# Antibody mutations against an ABM domain-containing protein

The surface covered by this antibody Fv spans two helical stretches, the loop between them and a neighbouring strand. It mixes greasy leucine, valine and tryptophan side chains with charged glutamates and arginines. Every structure and outcome described here was computed, and none was measured.

Target, an ABM domain-containing protein: MSTDNNQIILNIRFKIKPGKKEAFRESLFAMISNFKSEPAFVNAIVSDDLDHSDDLVIYEIWQGTRESWVQHELTKPYRAEYEGALTNLIDDRIVSWLEPVGEWGSTLTNVRQ

Starting Fv: VH: QVQLVQSGAEVKKPGASVKVSCKASGYDITKYNYHWVRQAPGQGLEWIGKIDLAKNETHFNQKFEDRATLTVDRSTSTVYMELSSLRSEDTAVYYCAKEYKFALDYWGQGTTVTVSS VL: DIQMTQSPSSLSASVGDRVTITCRTSGNIFFLLAWYQQKPGKAPKLLIYNAIFLHDAVPSRFSGSGSGTDYTLTISSLQPEDFATYYCQHLNPFSTTFGGGTKVEIK

A model of the two together, with the target as the first chain:
Amino acid sequence: MSTDNNQIILNIRFKIKPGKKEAFRESLFAMISNFKSEPAFVNAIVSDDLDHSDDLVIYEIWQGTRESWVQHELTKPYRAEYEGALTNLIDDRIVSWLEPVGEWGSTLTNVRQ
Amino acid sequence: QVQLVQSGAEVKKPGASVKVSCKASGYDITKYNYHWVRQAPGQGLEWIGKIDLAKNETHFNQKFEDRATLTVDRSTSTVYMELSSLRSEDTAVYYCAKEYKFALDYWGQGTTVTVSS
Amino acid sequence: DIQMTQSPSSLSASVGDRVTITCRTSGNIFFLLAWYQQKPGKAPKLLIYNAIFLHDAVPSRFSGSGSGTDYTLTISSLQPEDFATYYCQHLNPFSTTFGGGTKVEIK
């Protein structure tokens, strides 16, 4: 019932280079710290993969569409340093663009610093 | 309204230096990045480097790092590219361009530099 | 460094044809790609930024598409003034890379 056609989810798996996980996490978290000031930002969860220790996965929810995200969020200045560092830190990022079809339960809360 | 106007054609001998100017008008230049790109006759586009006026930083294609210098005169809204130790292979049209959203939205008219003995 | 492979290197087409040009990247550039048109003796002109958005005053017959490592420039109905060389480009904060170019000839 509360499905909102104006929400888009990015689910991104980062295949991190051996020995680079902490450096990548620092770069990613520095970028994400700016999301709270964006009107379109809803929520983000960064997770370790329990079966693939060199992977990191982010699930982020934004108001809008894929097209509006690419138009407005992709070129934000605070993303530049993160984007510039990727070649040295990761082997790949696998991106899924998802639309919500339902939501159950409470959201994950609290800053996990 | 946005314009990038470059200095005129240059003919140089091998071993000399050339300094190409790019005057920006129609906007506040201090907030943007400016790139230099060259094109040898019949060839594609080759990036030389950029100057970030907001951060006061330069970055170069490694090929040019030892020979290229990028500067700005903020009072005249003019960016400069200097290339030293010229060779015949440096014969090309040299362009300045303004960065916008990770693209180059405005380009100067180009400056032909010919290096010959 | 991201490598840009542009294809074809040249093509011939008739006025009114649909033309597609592709740009493949060595890594996922996440829509950070631009397309340029260059006519002989002129500076390049920006056509498309962020892979899919038309720059100001660019005719609507031009469009961009793609994601990840595969991007396409399309001219829906080729016009005589579209005879030019087209370049794709990826820019990150430290460097810029151009594709090798695609020469479009009208026949």
């Amino acid at each position: 019932m509360s499905t909102d056609n104006n929400q888009i989810i990015l689910n991104i798996r980062f295949k991190i280079k051996p020995g680079k996980k902490e450096a990548f996490r620092e770069s990613l978290f520095a970028m994400i710290s700016n999301f709270k000031s964006e009107p379109a930002f809803v929520n983000a969860i960064v997770s370790d993969d329990l079966d693939h220790s060199d992977d990191l996965v982010i699930y982020e929810i934004w108001q809008g569409t894929r097209e509006s995200w690419v138009q407005h969020e992709l070129t934000k200045p605070y993303r530049a340093e993160y984007e510039g560092a990727l070649t040295n830190l990761i082997d790949d990022r696998i991106v899924s663009w998802l639309e919500p079809v339902g939501e159950w339960g409470s959201t994950l809360t609290n800053v996990r610093q | 309204q946005v314009q990038l106007v470059q200095s005129g054609a240059e003919v140089k001998k091998p071993g000399a230096s050339v300094k190409v100017s790019c005057k920006a008008s129609g906007y506040d230049i201090t907030k943007y990045n400016y790139h230099w790109v060259r094109q040898a006759p019949g060839q594609g586009l080759e990036w030389i480097g950029k100057i970030d006026l907001a951060k006061n930083e330069t970055h170069f294609n490694q090929k040019f790092e030892d020979r290229a210098t990028l500067t700005v005169d903020r009072s005249t809204s003019t960016v400069y590219m200097e290339l030293s130790s010229l060779r015949s292979e440096d014969t090309a049209v040299y362009y300045c361009a303004k960065e916008y959203k990770f693209a180059l939205d405005y380009w100067g008219q180009g400056t032909t530099v010919t290096v010959s003995s | 460094d991201i490598q840009m492979t542009q294809s074809p290197s040249s093509l011939s087409a008739s006025v009114g044809d649909r033309v597609t040009i592709t740009c493949r990247t060595s890594g996922n550039i996440f829509f950070l790609l631009a397309w340029y048109q260059q006519k002989p003796g002129k500076a390049p002109k920006l056509l498309i930024y962020n892979a899919i958005f038309l720059h100001d005053a660019v005719p609507s017959r031009f469009s961009g598409s793609g994601s990840g490592t595969d991007y396409t420039l399309t001219i829906s109905s080729l016009q005589p003034e579209d005879f030019a060389t087209y370049y794709c480009q990826h820019l990150n904060p430290f460097s810029t890379t151009f594709g090798g170019g695609t020469k479009v000839e009208i026949k």

Numbering runs sequentially along each chain, without an antibody numbering scheme. Each trial was made on the running best and compared with it.

## Trial 1: light-chain F31Y/F94Y

Light-chain F31, in CDR-L1, lay against target V70 and W97; F94, in CDR-L3, covered target G84. With tyrosine at both positions, the design ranked higher and became the running best. The rings kept their contacts, while Y31 gained a hydrogen bond to target W97 and Y94 to target E81. Either added hydroxyl may have helped.

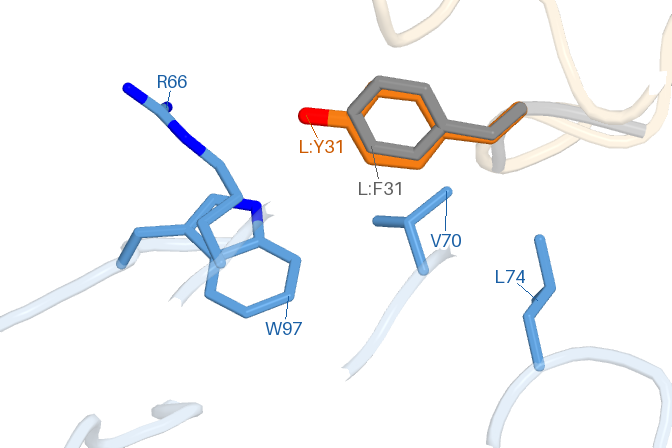
Light-chain F31Y near target V70 and W97, with the old side chain gray, the new one orange and target residues blue. Throughout, dashed lines are the polar contacts of just the one model drawn; the description keeps to bonds found in a majority of the models.

## Trial 2: heavy-chain K55L and light-chain Y94F

Heavy-chain K55, in CDR-H2, formed a salt bridge with target E81, which light-chain Y94 also hydrogen-bonded. Computed binding went down. L55 made no lasting contact and F94 kept only target G84. Depriving the carboxylate of both partners probably explained the loss.

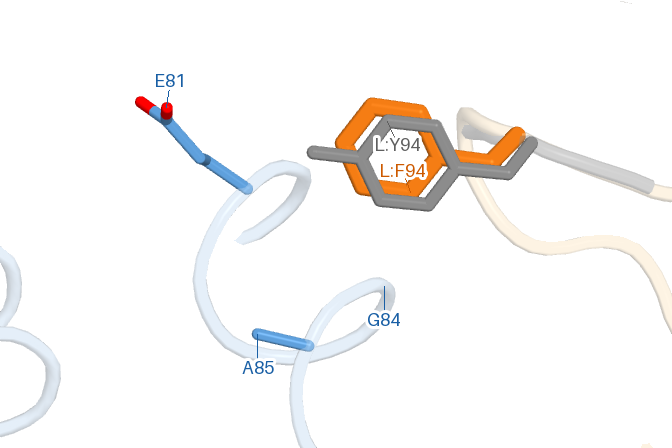
Light-chain Y94F beside target E81, G84 and A85.

## Trial 3: heavy-chain I29F

Heavy-chain I29, in CDR-H1, had no persistent contact with the target. The ranking stayed about level, and the mutation was not kept. Phenylalanine did not engage the target either.

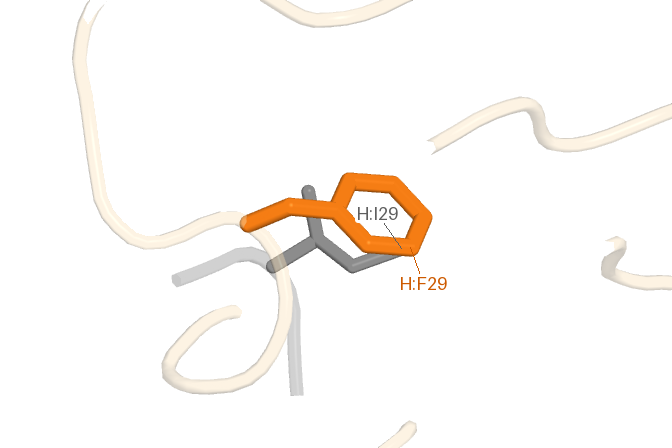
Heavy-chain I29F, with no target residue close enough to draw.

## Trial 4: light-chain Y31Q/Y49H

Light-chain Y31 contacted target V70 and W97, while framework Y49 grazed target Q71. The pair brought a large predicted loss. No reliable complex emerged, so new contacts could not be read. Removing a large ring from a greasy patch was one possible cause.

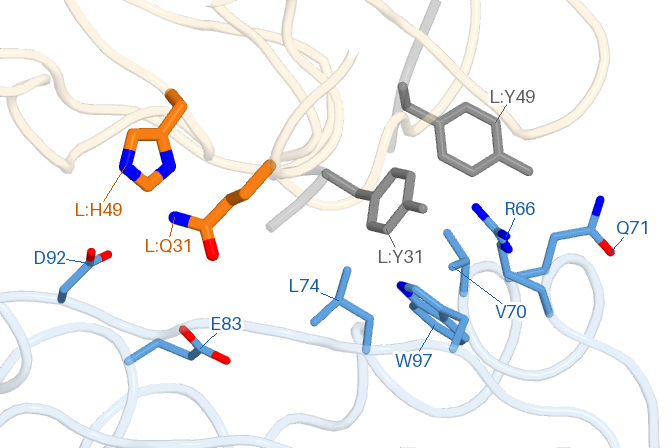
Light-chain Y31Q/Y49H amid target residues including V70, Q71 and W97.

## Trial 5: light-chain F30Y/L32W

In CDR-L1, light-chain F30 nestled among target L10, W69, L74, R93, V95 and W97, and L32 met target L74 and E83. This design ranked far lower. Its placement was too uncertain to interpret, though either enlarged side chain might have crowded the site.

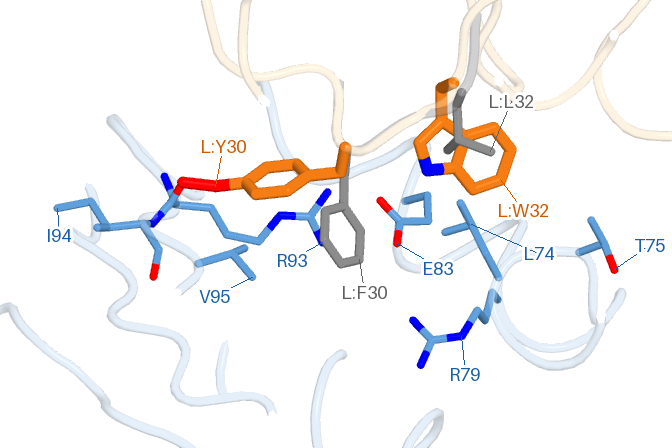
Light-chain F30Y/L32W near target L74, E83, R93 and V95.

## Trial 6: light-chain I29Y/F30W

Light-chain I29 only brushed target R93, next to F30 in its largely hydrophobic pocket. Computed binding fell sharply. Again the model gave no dependable arrangement; added bulk may have distorted the loop or overfilled the pocket.

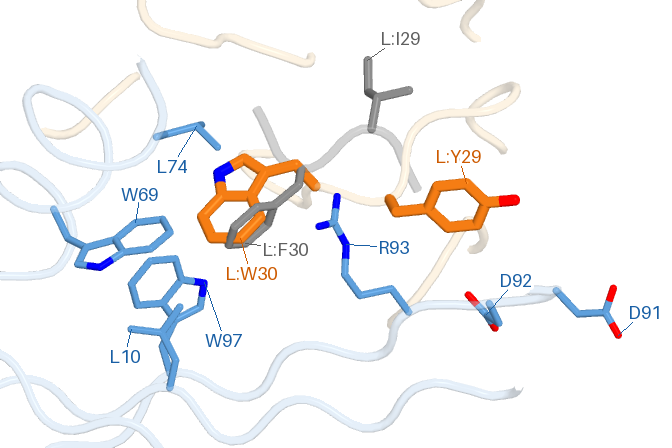
Light-chain I29Y/F30W near target L10, W69, L74 and R93.

## Trial 7: heavy-chain N33S and light-chain I52L

Neither heavy-chain N33, in CDR-H1, nor light-chain I52, in CDR-L2, held a regular contact with the target. The design was predicted to bind more tightly, and both mutations were carried forward. S33 remained out of contact, L52 skimmed target V70, and light-chain Y49 gained a hydrogen bond to target Q71. A small repositioning was plausible, but neither mutation could be credited alone.

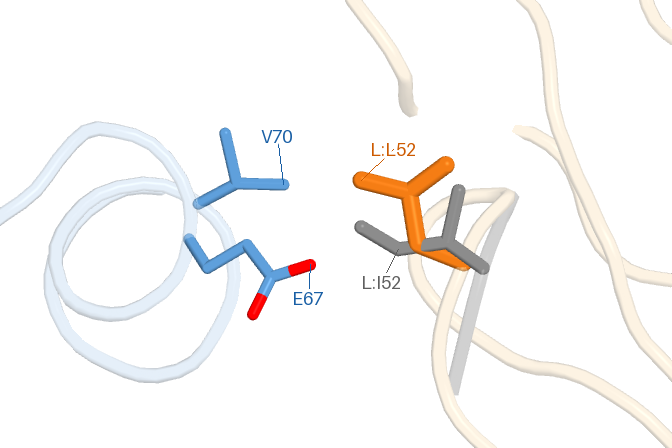
Light-chain I52L beside target E67 and V70.

## Trial 8: heavy-chain T30S

Heavy-chain T30 was another CDR-H1 residue without a stable target contact. Serine left computed binding essentially unchanged, and the running best stood. The deleted methyl group apparently had no role at the interface.

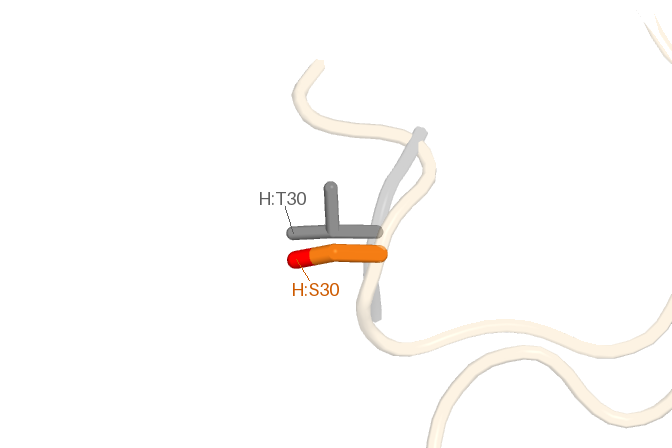
Heavy-chain T30S, too far from the target for any of its residues to appear.

## Trial 9: light-chain F30M/Y94K

Light-chain F30 filled the pocket around target W69, and Y94 touched target E81 and G84. The result was a near tie, and neither mutation was retained. M30 reached target I12, W69, R93 and V95, while K94 only skirted target G84 and N88. Light-chain Y31 switched its hydrogen bond from target W97 to R66. The pocket seemed to accept a flexible hydrophobic chain, although opposing effects could have cancelled.

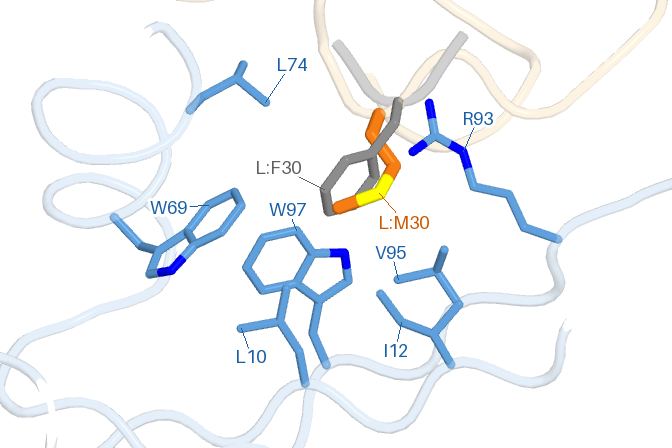
Light-chain F30M among target L10, I12, W69, R93 and V95.

## Trial 10: light-chain F30L/Y31R

Light-chain F30 and Y31 together covered the hydrophobic surface around target W69, V70 and W97. The double mutant was predicted to bind much more weakly, with no trustworthy docking geometry. Arginine put a charge beside that surface, but this pairing could not separate its effect from leucine's.

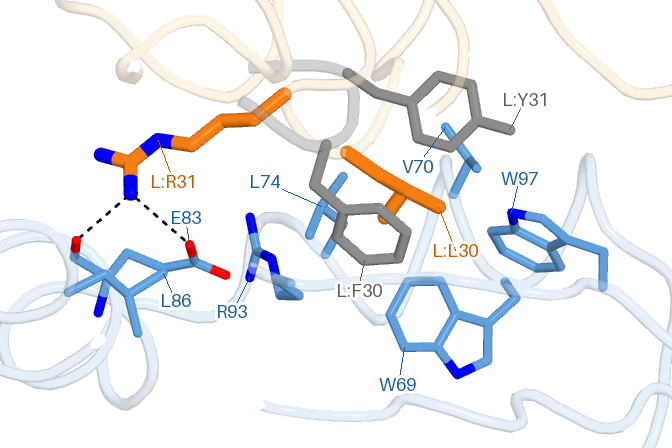
Light-chain F30L/Y31R near target W69, V70, L74 and W97.

## Trial 11: heavy-chain F102P and light-chain Y31R

Heavy-chain F102, in CDR-H3, rested on target T75 and A80; light-chain Y31 lay against target V70 and W97. A steep predicted loss followed, and the complex could not be modelled reliably. Y31R had now appeared in two large losses, though proline could also have reshaped CDR-H3.

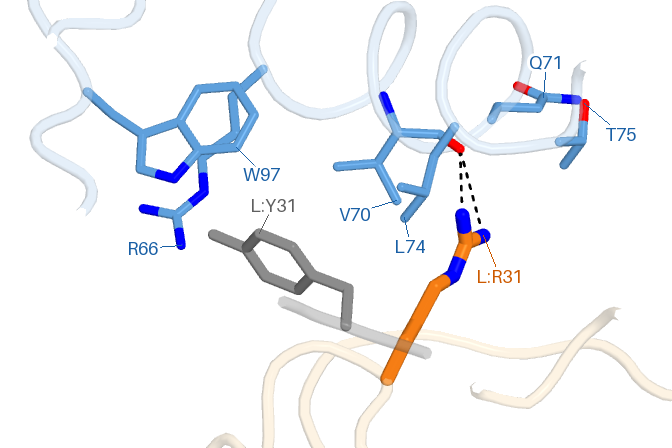
Light-chain Y31R near target R66, V70 and W97.

## Trial 12: light-chain Y31M

Here the light-chain Y31 ring, with its hydrogen bond to target W97, was replaced on its own. The design ranked lower. M31 still touched target V70 and W97 but lacked that bond, and the salt bridge between heavy-chain K55 and target E81 also disappeared. A flat ring probably seated CDR-L1 better than a flexible chain did.

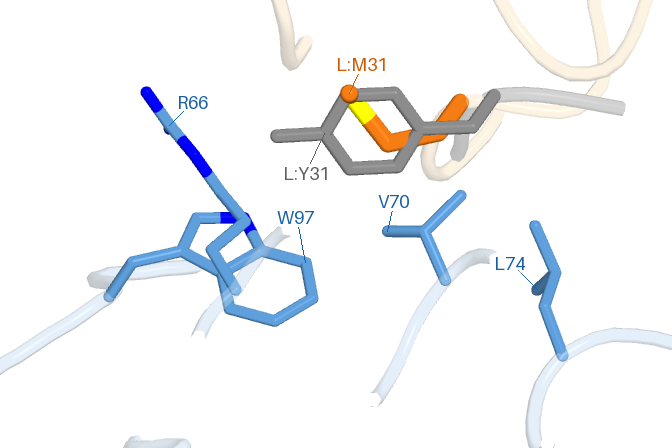
Light-chain Y31M beside target V70 and W97.

## Trial 13: light-chain P93A

Light-chain P93, in CDR-L3, sat against target A80 and G84. Computed binding went up, and alanine joined the running best. A93 touched target A80 and E81 and formed a main-chain hydrogen bond with A80. Proline lacks a backbone NH, so supplying one likely helped, even though light-chain Y94 lost its hydrogen bond to target E81.

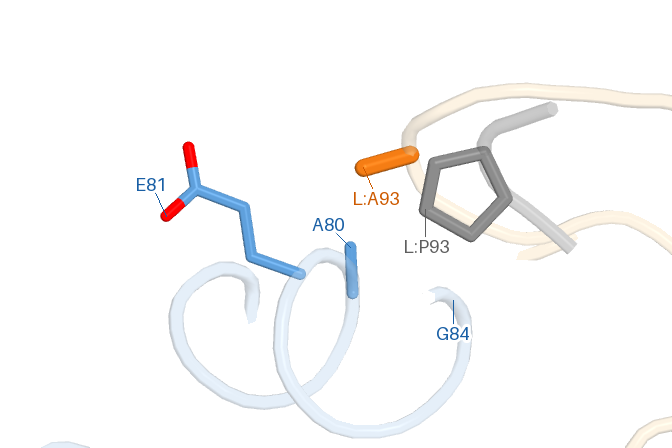
Light-chain P93A beside target A80, E81 and G84.

## Trial 14: heavy-chain F102I and light-chain F30G

Heavy-chain F102 now spanned target T75, R79 and A80, and light-chain F30 still occupied its pocket. The ranking dropped a long way. I102 retained only target T75, while G30 scarcely reached target L74 and R93. Both sites lost hydrophobic contact, and either could have driven the decline.

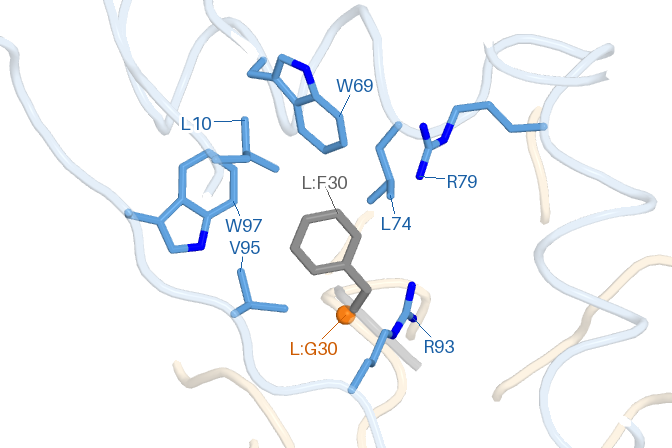
Light-chain F30G at the site lined by target L10, W69, L74, R93, V95 and W97.

## Trial 15: heavy-chain K101F

Heavy-chain K101, in CDR-H3, leaned on target T75. Phenylalanine produced a large predicted loss. F101 still met T75, but light-chain A93 lost its backbone bond to target A80, and light-chain Y49 and N92 lost contacts too. The rigid ring may have shifted the whole Fv, or lysine's charge may have mattered.

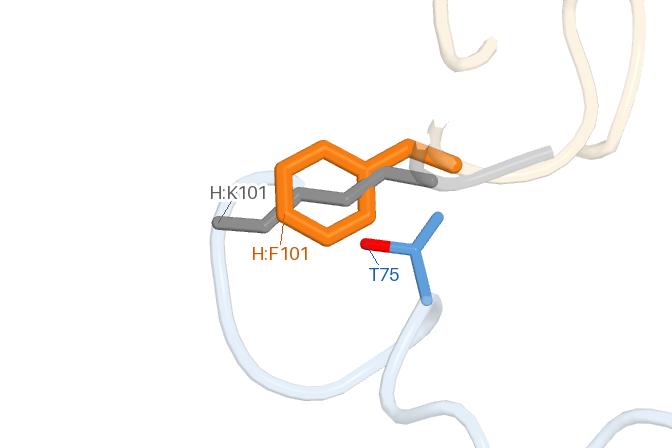
Heavy-chain K101F beside target T75.

## Trial 16: light-chain F30L

Light-chain F30, whose ring reached from target L74 across to L10 and W97, was now changed alone. This gave a predicted gain, and leucine was kept. L30 held target W69, L74, R93 and V95 but gave up L10 and W97, and light-chain Y31 lost its hydrogen bond to W97. The contacts did not explain the gain; perhaps leucine fitted with less strain. In hindsight, Y31R was the likelier problem in trial 10.

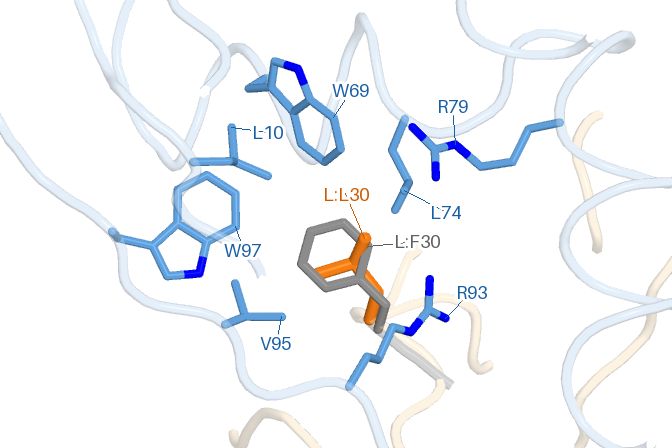
Light-chain F30L among target W69, L74, R93 and V95.

## Trial 17: light-chain Y94F

Light-chain Y94 lay along target E81 and G84, no longer hydrogen-bonded to E81. Computed binding hardly moved, so tyrosine stayed. F94 made the same contacts, suggesting that the hydroxyl was dispensable here. That cast suspicion on heavy-chain K55L in trial 2, although Y94 still had its bond in that earlier background.

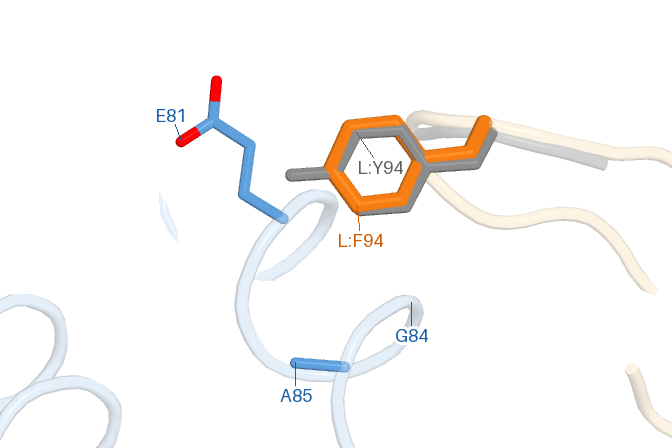
Light-chain Y94F next to target E81, G84 and A85.

## Trial 18: light-chain L32Y

Light-chain L32 sat between target L74 and E83. With tyrosine there, the design was predicted to bind far more weakly. Y32 kept both contacts and added a hydrogen bond to the backbone of target L74, so the contacts alone offered no explanation. Crowding would fit both this result and the one involving L32W.

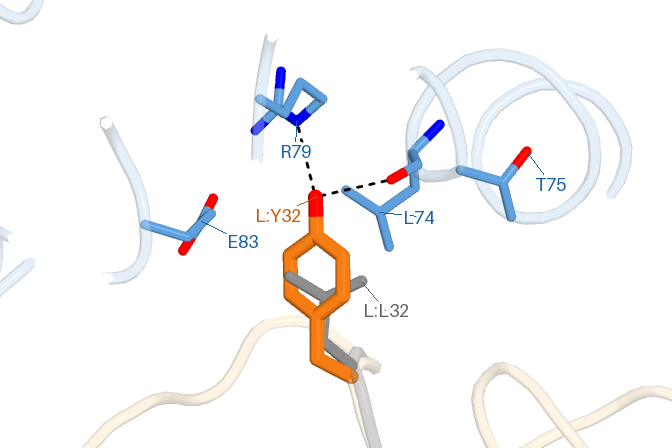
Light-chain L32Y near target L74, T75, R79 and E83.

## The final design

The overall best came from trial 16 and ranked far higher than the start, with a confidently modelled interface. It carried heavy-chain N33S and light-chain F30L/F31Y/I52L/P93A/F94Y.

Final Fv: VH: QVQLVQSGAEVKKPGASVKVSCKASGYDITKYSYHWVRQAPGQGLEWIGKIDLAKNETHFNQKFEDRATLTVDRSTSTVYMELSSLRSEDTAVYYCAKEYKFALDYWGQGTTVTVSS VL: DIQMTQSPSSLSASVGDRVTITCRTSGNILYLLAWYQQKPGKAPKLLIYNALFLHDAVPSRFSGSGSGTDYTLTISSLQPEDFATYYCQHLNAYSTTFGGGTKVEIK

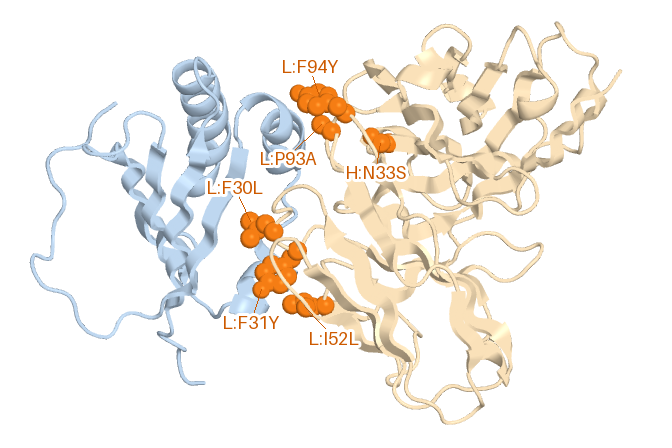
The whole final complex, with the target pale blue, the binder pale orange and side chains differing from the start as orange spheres.

## What this target wants from a binder

The predictions favored an interface carried mainly by the light chain. They preferred a medium-sized hydrophobic residue, leucine above all, at light-chain 30, facing target W69, L74 and V95. Tyrosine suited light-chain 31 against target V70 and W97, and leucine suited 32. Alanine at light-chain 93 allowed a backbone bond to target A80, while 94 accepted tyrosine or phenylalanine.

On the heavy chain, the predictions favored keeping K101 against target T75 and, less certainly, F102 beside it and K55 paired with target E81. They disfavored large aromatics at light-chain 32, phenylalanine at heavy-chain 101 and methionine at light-chain 31. Paired mutations also cautioned against arginine or glutamine at light-chain 31, and glycine, tyrosine or tryptophan at light-chain 30. Across these models, fit appeared to matter more than an extra contact.